Mutations at the interface between a nanobody and a DUF2155 protein

Target, a DUF2155 domain-containing protein from Alphaproteobacteria: MKRFALIAALLAATGATAQQKAQSGPGAMLRGLDKVSGQTVDVEMRNGQTLPVFGLDVALGDCRYPADNPTGDAFAYLTIWEKGRTDQLFDGWMIATSPALNALDHARYDVWVMRCITASGD

Starting nanobody (VHH): EVQLVESGGGLVQPGGSLRLSCAASGFTERFPNMGWFRQAPGQEREFVAAIFIIGNLVDYSDSAEGRFTISRDNAKNTVYLQMNSLKPEDTGVYFCARDFLGSEDSPSTVWGQGTQVTVSS

A model of the two together, with the target as the first chain:
Amino acid sequence: MKRFALIAALLAATGATAQQKAQSGPGAMLRGLDKVSGQTVDVEMRNGQTLPVFGLDVALGDCRYPADNPTGDAFAYLTIWEKGRTDQLFDGWMIATSPALNALDHARYDVWVMRCITASGD
Amino acid sequence: EVQLVESGGGLVQPGGSLRLSCAASGFTERFPNMGWFRQAPGQEREFVAAIFIIGNLVDYSDSAEGRFTISRDNAKNTVYLQMNSLKPEDTGVYFCARDFLGSEDSPSTVWGQGTQVTVSS
């Protein structure tokens, strides 16, 4: 009995085979929570804006999303202060599908990204 | 405390290849982007490539796209830059970075010490 001489082509698992190109959006939709009142607000922000969210000032630097799947995730660069203070509470990327990963650490308020604005407007 | 350690730089002929590594101590899902910048003597530091840890989202400068490939190994907390078809204008110090804003740094950006890449005949 002859065994099949199969050349077993080892499929080398290529790391990061599913890479996706990042695309900058012109802004983001954020959500704020006041943990004391239980109220939420949705805030539409453009890159470079600073807007109030309850007792916080929130600045949006950029919003990045997967170019081939724009609703699949959102990565927002946020800088956050309490009003009237100069020291930052937060400066970094938040991720819409992983909101606890790099969350704001504040006793009363929370802010996170829901999605990038992906409109191809003029 | 997070530290970034680059390696893999060196002297290479034009058309050659190098693979840079950036090992992150304390690397966690809390640092959603890492990447590479470079600086030639007398020039400003410039963006080369970025990868977001979640989603495998990548970005390249115009000069890097098509020649360089960024990747990561989460088990080793390491980001790689595979540089192919190297040109003399690629010469410079390559810095690993994390937590930067697009093609620019931010106050929260953490930098490595750099690794020299020299492309010359």

The site is mostly β-strand. The nanobody's CDR2 pairs backbone to backbone with target Q20 and A22, and reaches a hydrophobic surface that includes target F75, W93 and I95. CDR3 lies by target G61, Y77 and D91. Residues are numbered sequentially along each chain, not by an antibody scheme. Every structure and binding effect here is computed, not measured.

1. The first candidate carries L57G in CDR2, where the leucine rests against target Q20, A22, Y65, P66 and F75. It is a far poorer predicted binder than the start, which remains the working design. No reliable bound arrangement emerges. Glycine probably leaves the leucine's pocket empty and may also loosen the strand.

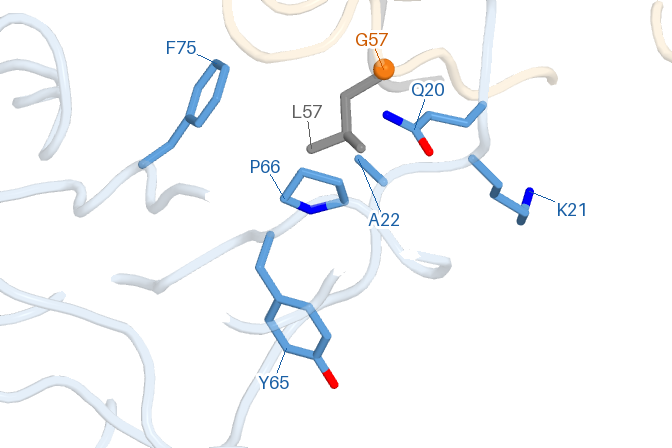
L57G near target Q20, A22, Y65, P66 and F75, with the old residue in gray, the new one in orange and the target's residues in blue. Each close-up shows one of several predicted models, with close polar atoms joined by dashes; the discussion ignores those that don't recur across predictions.

2. R30Y/L57T replaces the same leucine, along with a CDR1 arginine that grazes target N102. Predicted affinity is much lower, and the pair is dropped. Again the nanobody cannot be placed with confidence. R30Y may contribute, but both results at position 57 suggest that a small or polar residue cannot replace leucine's nonpolar bulk.

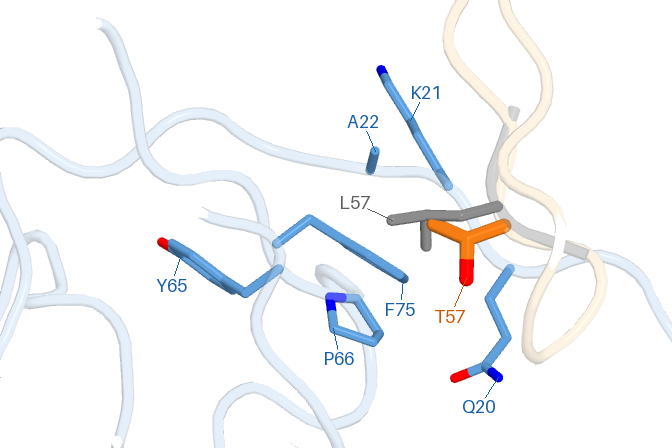
L57T with target Q20, A22, Y65, P66 and F75.

3. E29W/S108R alters a CDR1 glutamate in faint contact with target L101 and a CDR3 serine hydrogen-bonded to target D91. The pair is predicted to be harmless but no improvement, and is not kept. W29 lies against target L101 and makes a backbone hydrogen bond to target N102. R108 forms a salt bridge with target D91 and bonds to its backbone. The cost of ordering and desolvating larger side chains may offset these additions.

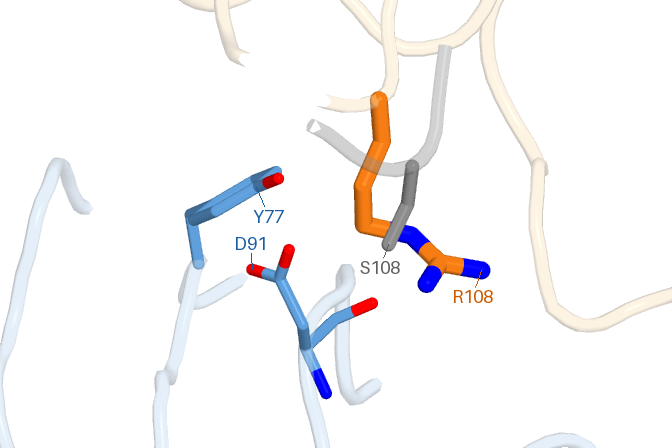
S108R beside target Y77 and D91.

4. In I51L/L101Y, the original CDR2 isoleucine only brushes target Q19, while the CDR3 leucine sits on target G61, Y77 and W93. The candidate scores about level with the working design, which stands. L51 remains marginal, and Y101 keeps target G61 and Y77 but loses W93. An aromatic ring seems tolerable here without offering an advantage.

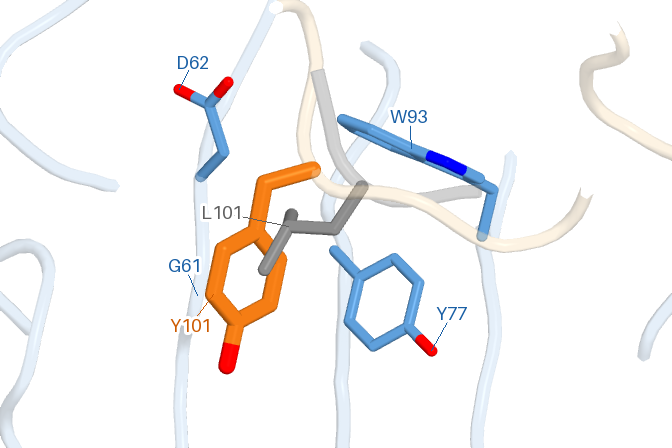
Binder L101Y with target G61, D62, Y77 and W93.

5. S106T/P107G changes adjacent CDR3 residues, neither in steady contact with the target. Predicted affinity is higher, and this becomes the working design. T106 both packs against and hydrogen-bonds to target Y77, while the G107 backbone bonds to target D91. Threonine's methyl and hydroxyl groups suit a tyrosine partner, and removing proline frees a backbone amide. Either mutation, or both, could supply the gain.

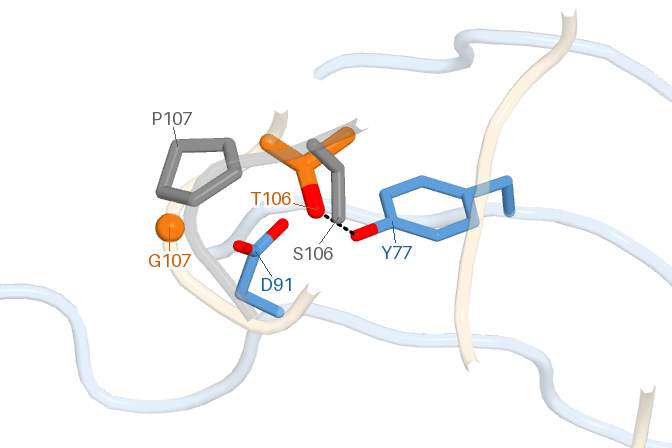
S106T/P107G alongside target Y77 and D91.

6. N56L replaces a CDR2 asparagine that hydrogen-bonds to the backbone of target T17 and A18, touches target Q19 and pairs its own backbone with target Q20. The mutation is expected to reduce affinity and is discarded. Leucine preserves the pairing and leans on target T17, but its side chain cannot form hydrogen bonds, a likely cause of the loss.

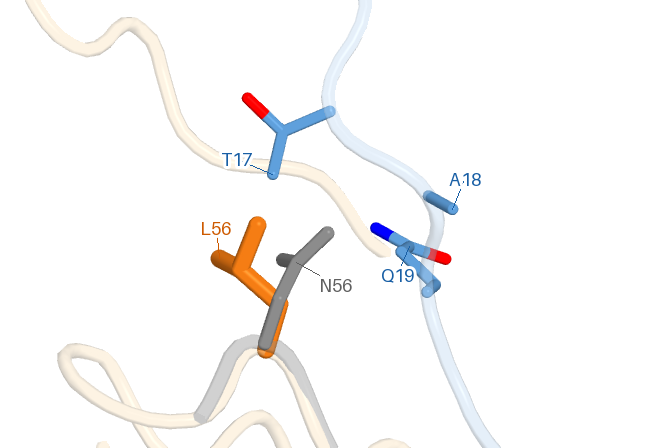
N56L next to target T17, A18 and Q19.

7. G55F adds a ring at a CDR2 glycine that scarcely reaches target Q20. This candidate scores below the working design and is set aside. F55 presses against target D73. A carboxylate is a poor partner for a nonpolar ring, and the turn may also depend on glycine's flexibility.

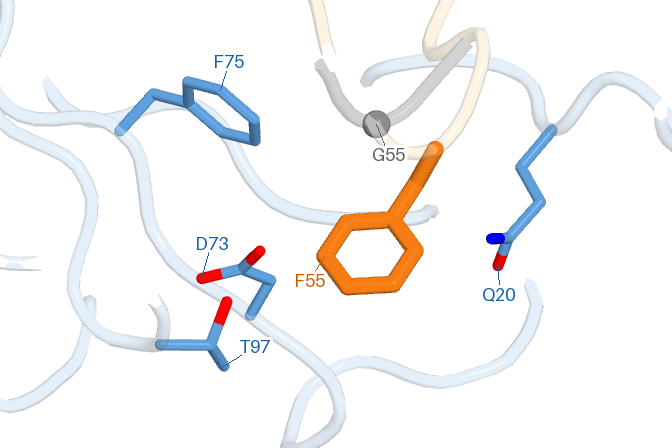
G55F among target Q20, D73, F75 and T97.

8. I53P affects a CDR2 residue with no lasting target contact. The result is a better predicted binder, and the mutation is carried forward. P53 settles on target F75 and I95, binder I54 trades target L101 for F75, and binder Y60 gains a hydrogen bond to target Q19. Binder S108 loses a bond to the backbone of target D91. Proline plausibly holds the loop in a shape that fits the hydrophobic surface.

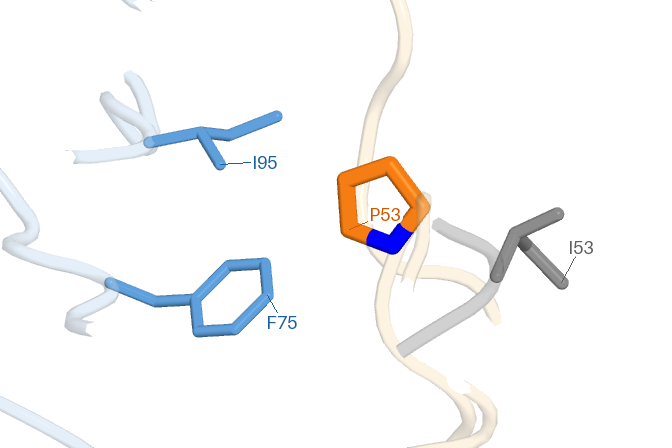
I53P with target F75 and I95.

9. F52V/D59I replaces a CDR2 phenylalanine lying against target R64, F75 and W93, and an aspartate salt-bridged to that same arginine. The pair is predicted to be very harmful and is rejected. No dependable complex is obtained. Losing the ring, the charge pairing or both could be responsible.

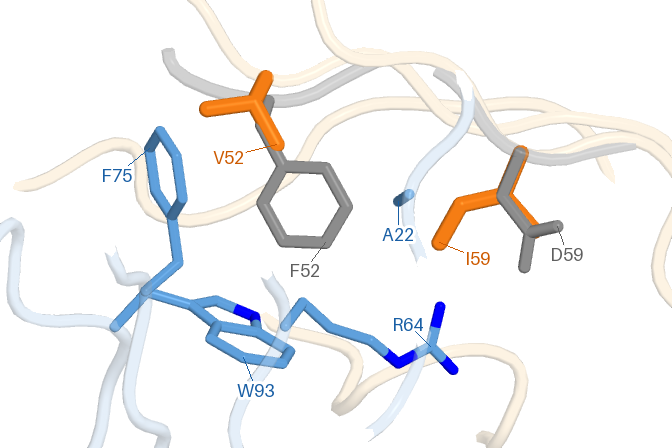
F52V/D59I laid onto the earlier design's pose, with target A22, R64, F75 and W93.

10. F31R exchanges a CDR1 phenylalanine that touches target L101 and hydrogen-bonds through its backbone to target N102. Predicted affinity is essentially unchanged, so the working design keeps F31. Arginine retains the backbone bond and gives up the packing, suggesting that the ring contributes little.

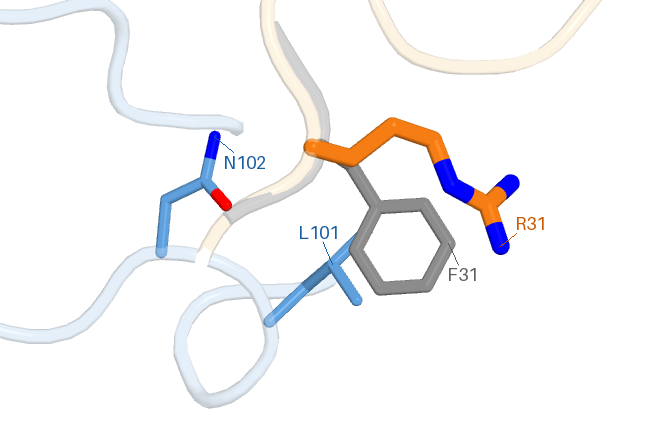
F31R near target L101 and N102.

11. V58H/G107W alters a CDR2 valine that contacts target Q19 and pairs with the backbone of target Q20 and A22, plus a CDR3 glycine now only skimming target D91. The candidate scores far below the working design and is dropped. H58 keeps the pairing but loses target Q19, and W107 meets target Q88. Valine's preference for strands and glycine's freedom in the loop may both matter, but their effects cannot be separated.

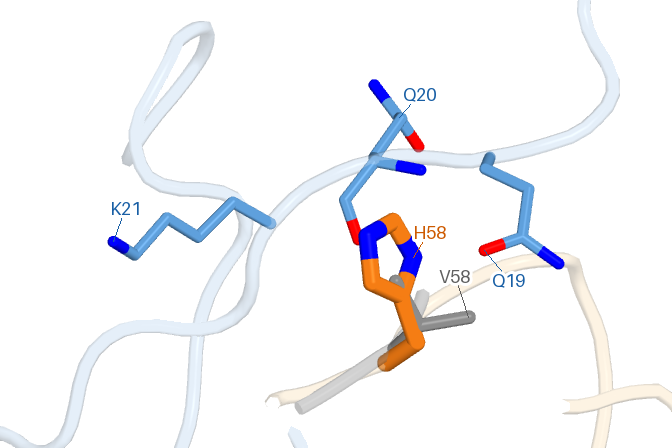
V58H beside target Q19, Q20 and K21.

12. L101F/S108Y enlarges a CDR3 leucine resting on target G61, D62, Y77 and W93, and the serine bonded to target D91. It is a poorer predicted binder and is not retained. F101 keeps the leucine's partners, whereas Y108 touches target D91 without a hydrogen bond. Contacts shift elsewhere too: for example, binder G107 regains its bond to target D91, and binder N33 loses one to target W93. The missing serine bond is one possible cause among several.

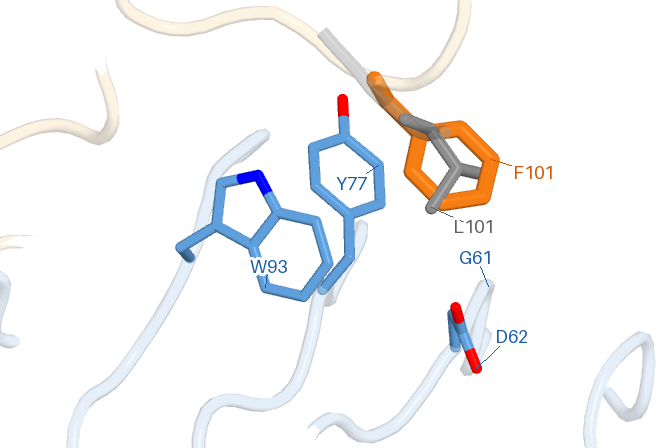
Binder L101F with target G61, D62, Y77 and W93.

13. F31R/G102R again replaces the phenylalanine at target L101 and N102, now together with a CDR3 glycine in slight contact with target R64. The pair is expected to enhance affinity, and both mutations enter the working design. R31 keeps the backbone bond to target N102, and binder F52 gains contact with target A22. Since F31R alone is neutral, G102R appears to make the difference, by itself or with R31. Its contacts do not explain why, as it places a positive charge near target R64, where repulsion would be expected.

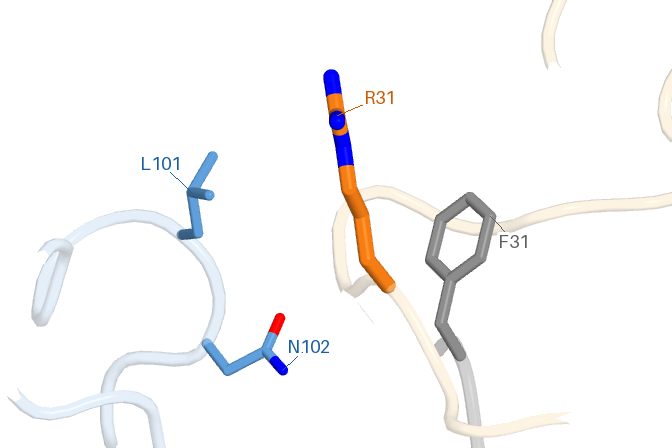
F31R with target L101 and N102.

14. R31H/S108N changes the arginine whose backbone bonds to target N102 and the serine that engages target D91 through both backbone and side chain. Predicted affinity is lower, leaving the working design as it is. H31 keeps the bond and adds contact with target L101, while N108 hydrogen-bonds to target Q88 and D91 but lacks the serine's backbone bond. CDR2 gains hydrogen bonds to target T17 and Q20, yet binder F52 and L57 lose target A22 and Y65, respectively. The new polar contacts may not repay that lost packing.

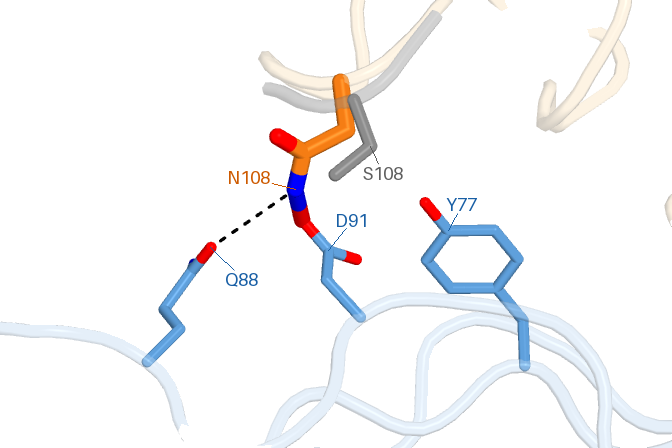
S108N among target Y77, Q88 and D91.

15. N33I/N56Q replaces a CDR1 asparagine that touches and hydrogen-bonds to target W93, and the CDR2 asparagine paired with the backbone of target Q20. The candidate is a much poorer predicted binder and is discarded. Q56 maintains the pairing, and I33 still touches target W93 but cannot bond to it through its side chain. Binder F52 also loses that tryptophan. Disruption around target W93 is a plausible cause, although N56Q may share responsibility.

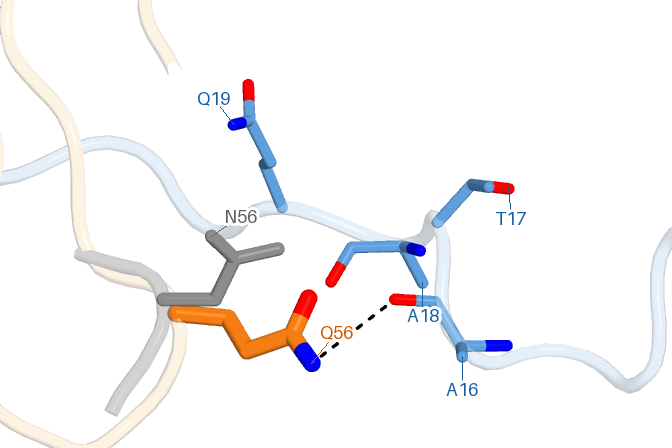
N56Q next to target A16, T17, A18 and Q19.

The best design overall is candidate 13, which carries F31R/I53P/G102R/S106T/P107G. It is a far better predicted binder than the start, and its interface is modelled with confidence.

Final sequence: EVQLVESGGGLVQPGGSLRLSCAASGFTERRPNMGWFRQAPGQEREFVAAIFPIGNLVDYSDSAEGRFTISRDNAKNTVYLQMNSLKPEDTGVYFCARDFLRSEDTGSTVWGQGTQVTVSS

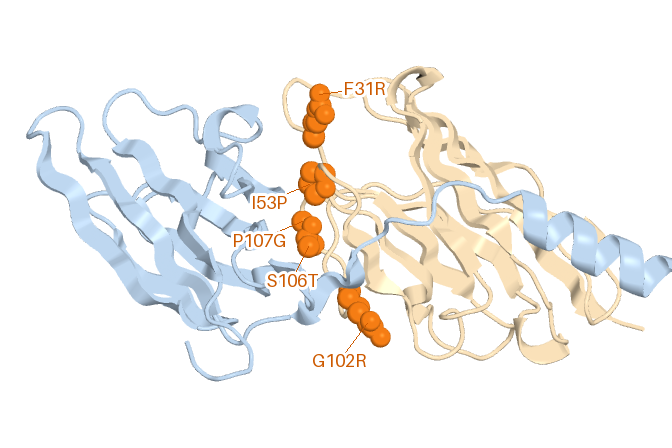
The final complex, with the target in pale blue, the binder in pale orange and side chains that differ from the start as orange spheres.

The predictions favor a binder anchored by CDR2, with the backbones of N56 and V58 paired along target Q20 and A22. Around this pairing they favor a substantial nonpolar side chain at binder position 57, an aromatic ring at 52, and proline at 53 beside I54, together covering target F75, W93 and I95. Small polar residues serve target W93, Y77 and D91 from binder positions 33, 106 and 108, while the acids D59 and E65 complement target R64 and K21. Glycine suits binder positions 55 and 107, and arginine at 102 is favored alongside R31 for reasons that remain unclear.

The predictions argue against shrinking binder L57, adding bulk at G55 or making N56 nonpolar. Less certainly, because the mutations come in pairs, they disfavor removing the F52 ring or the D59 charge, replacing N33 or V58, and placing large aromatics at 107 or 108. Extra contacts alone do not ensure higher predicted affinity, and the changes that help here leave the backbone pairing and central packing in place.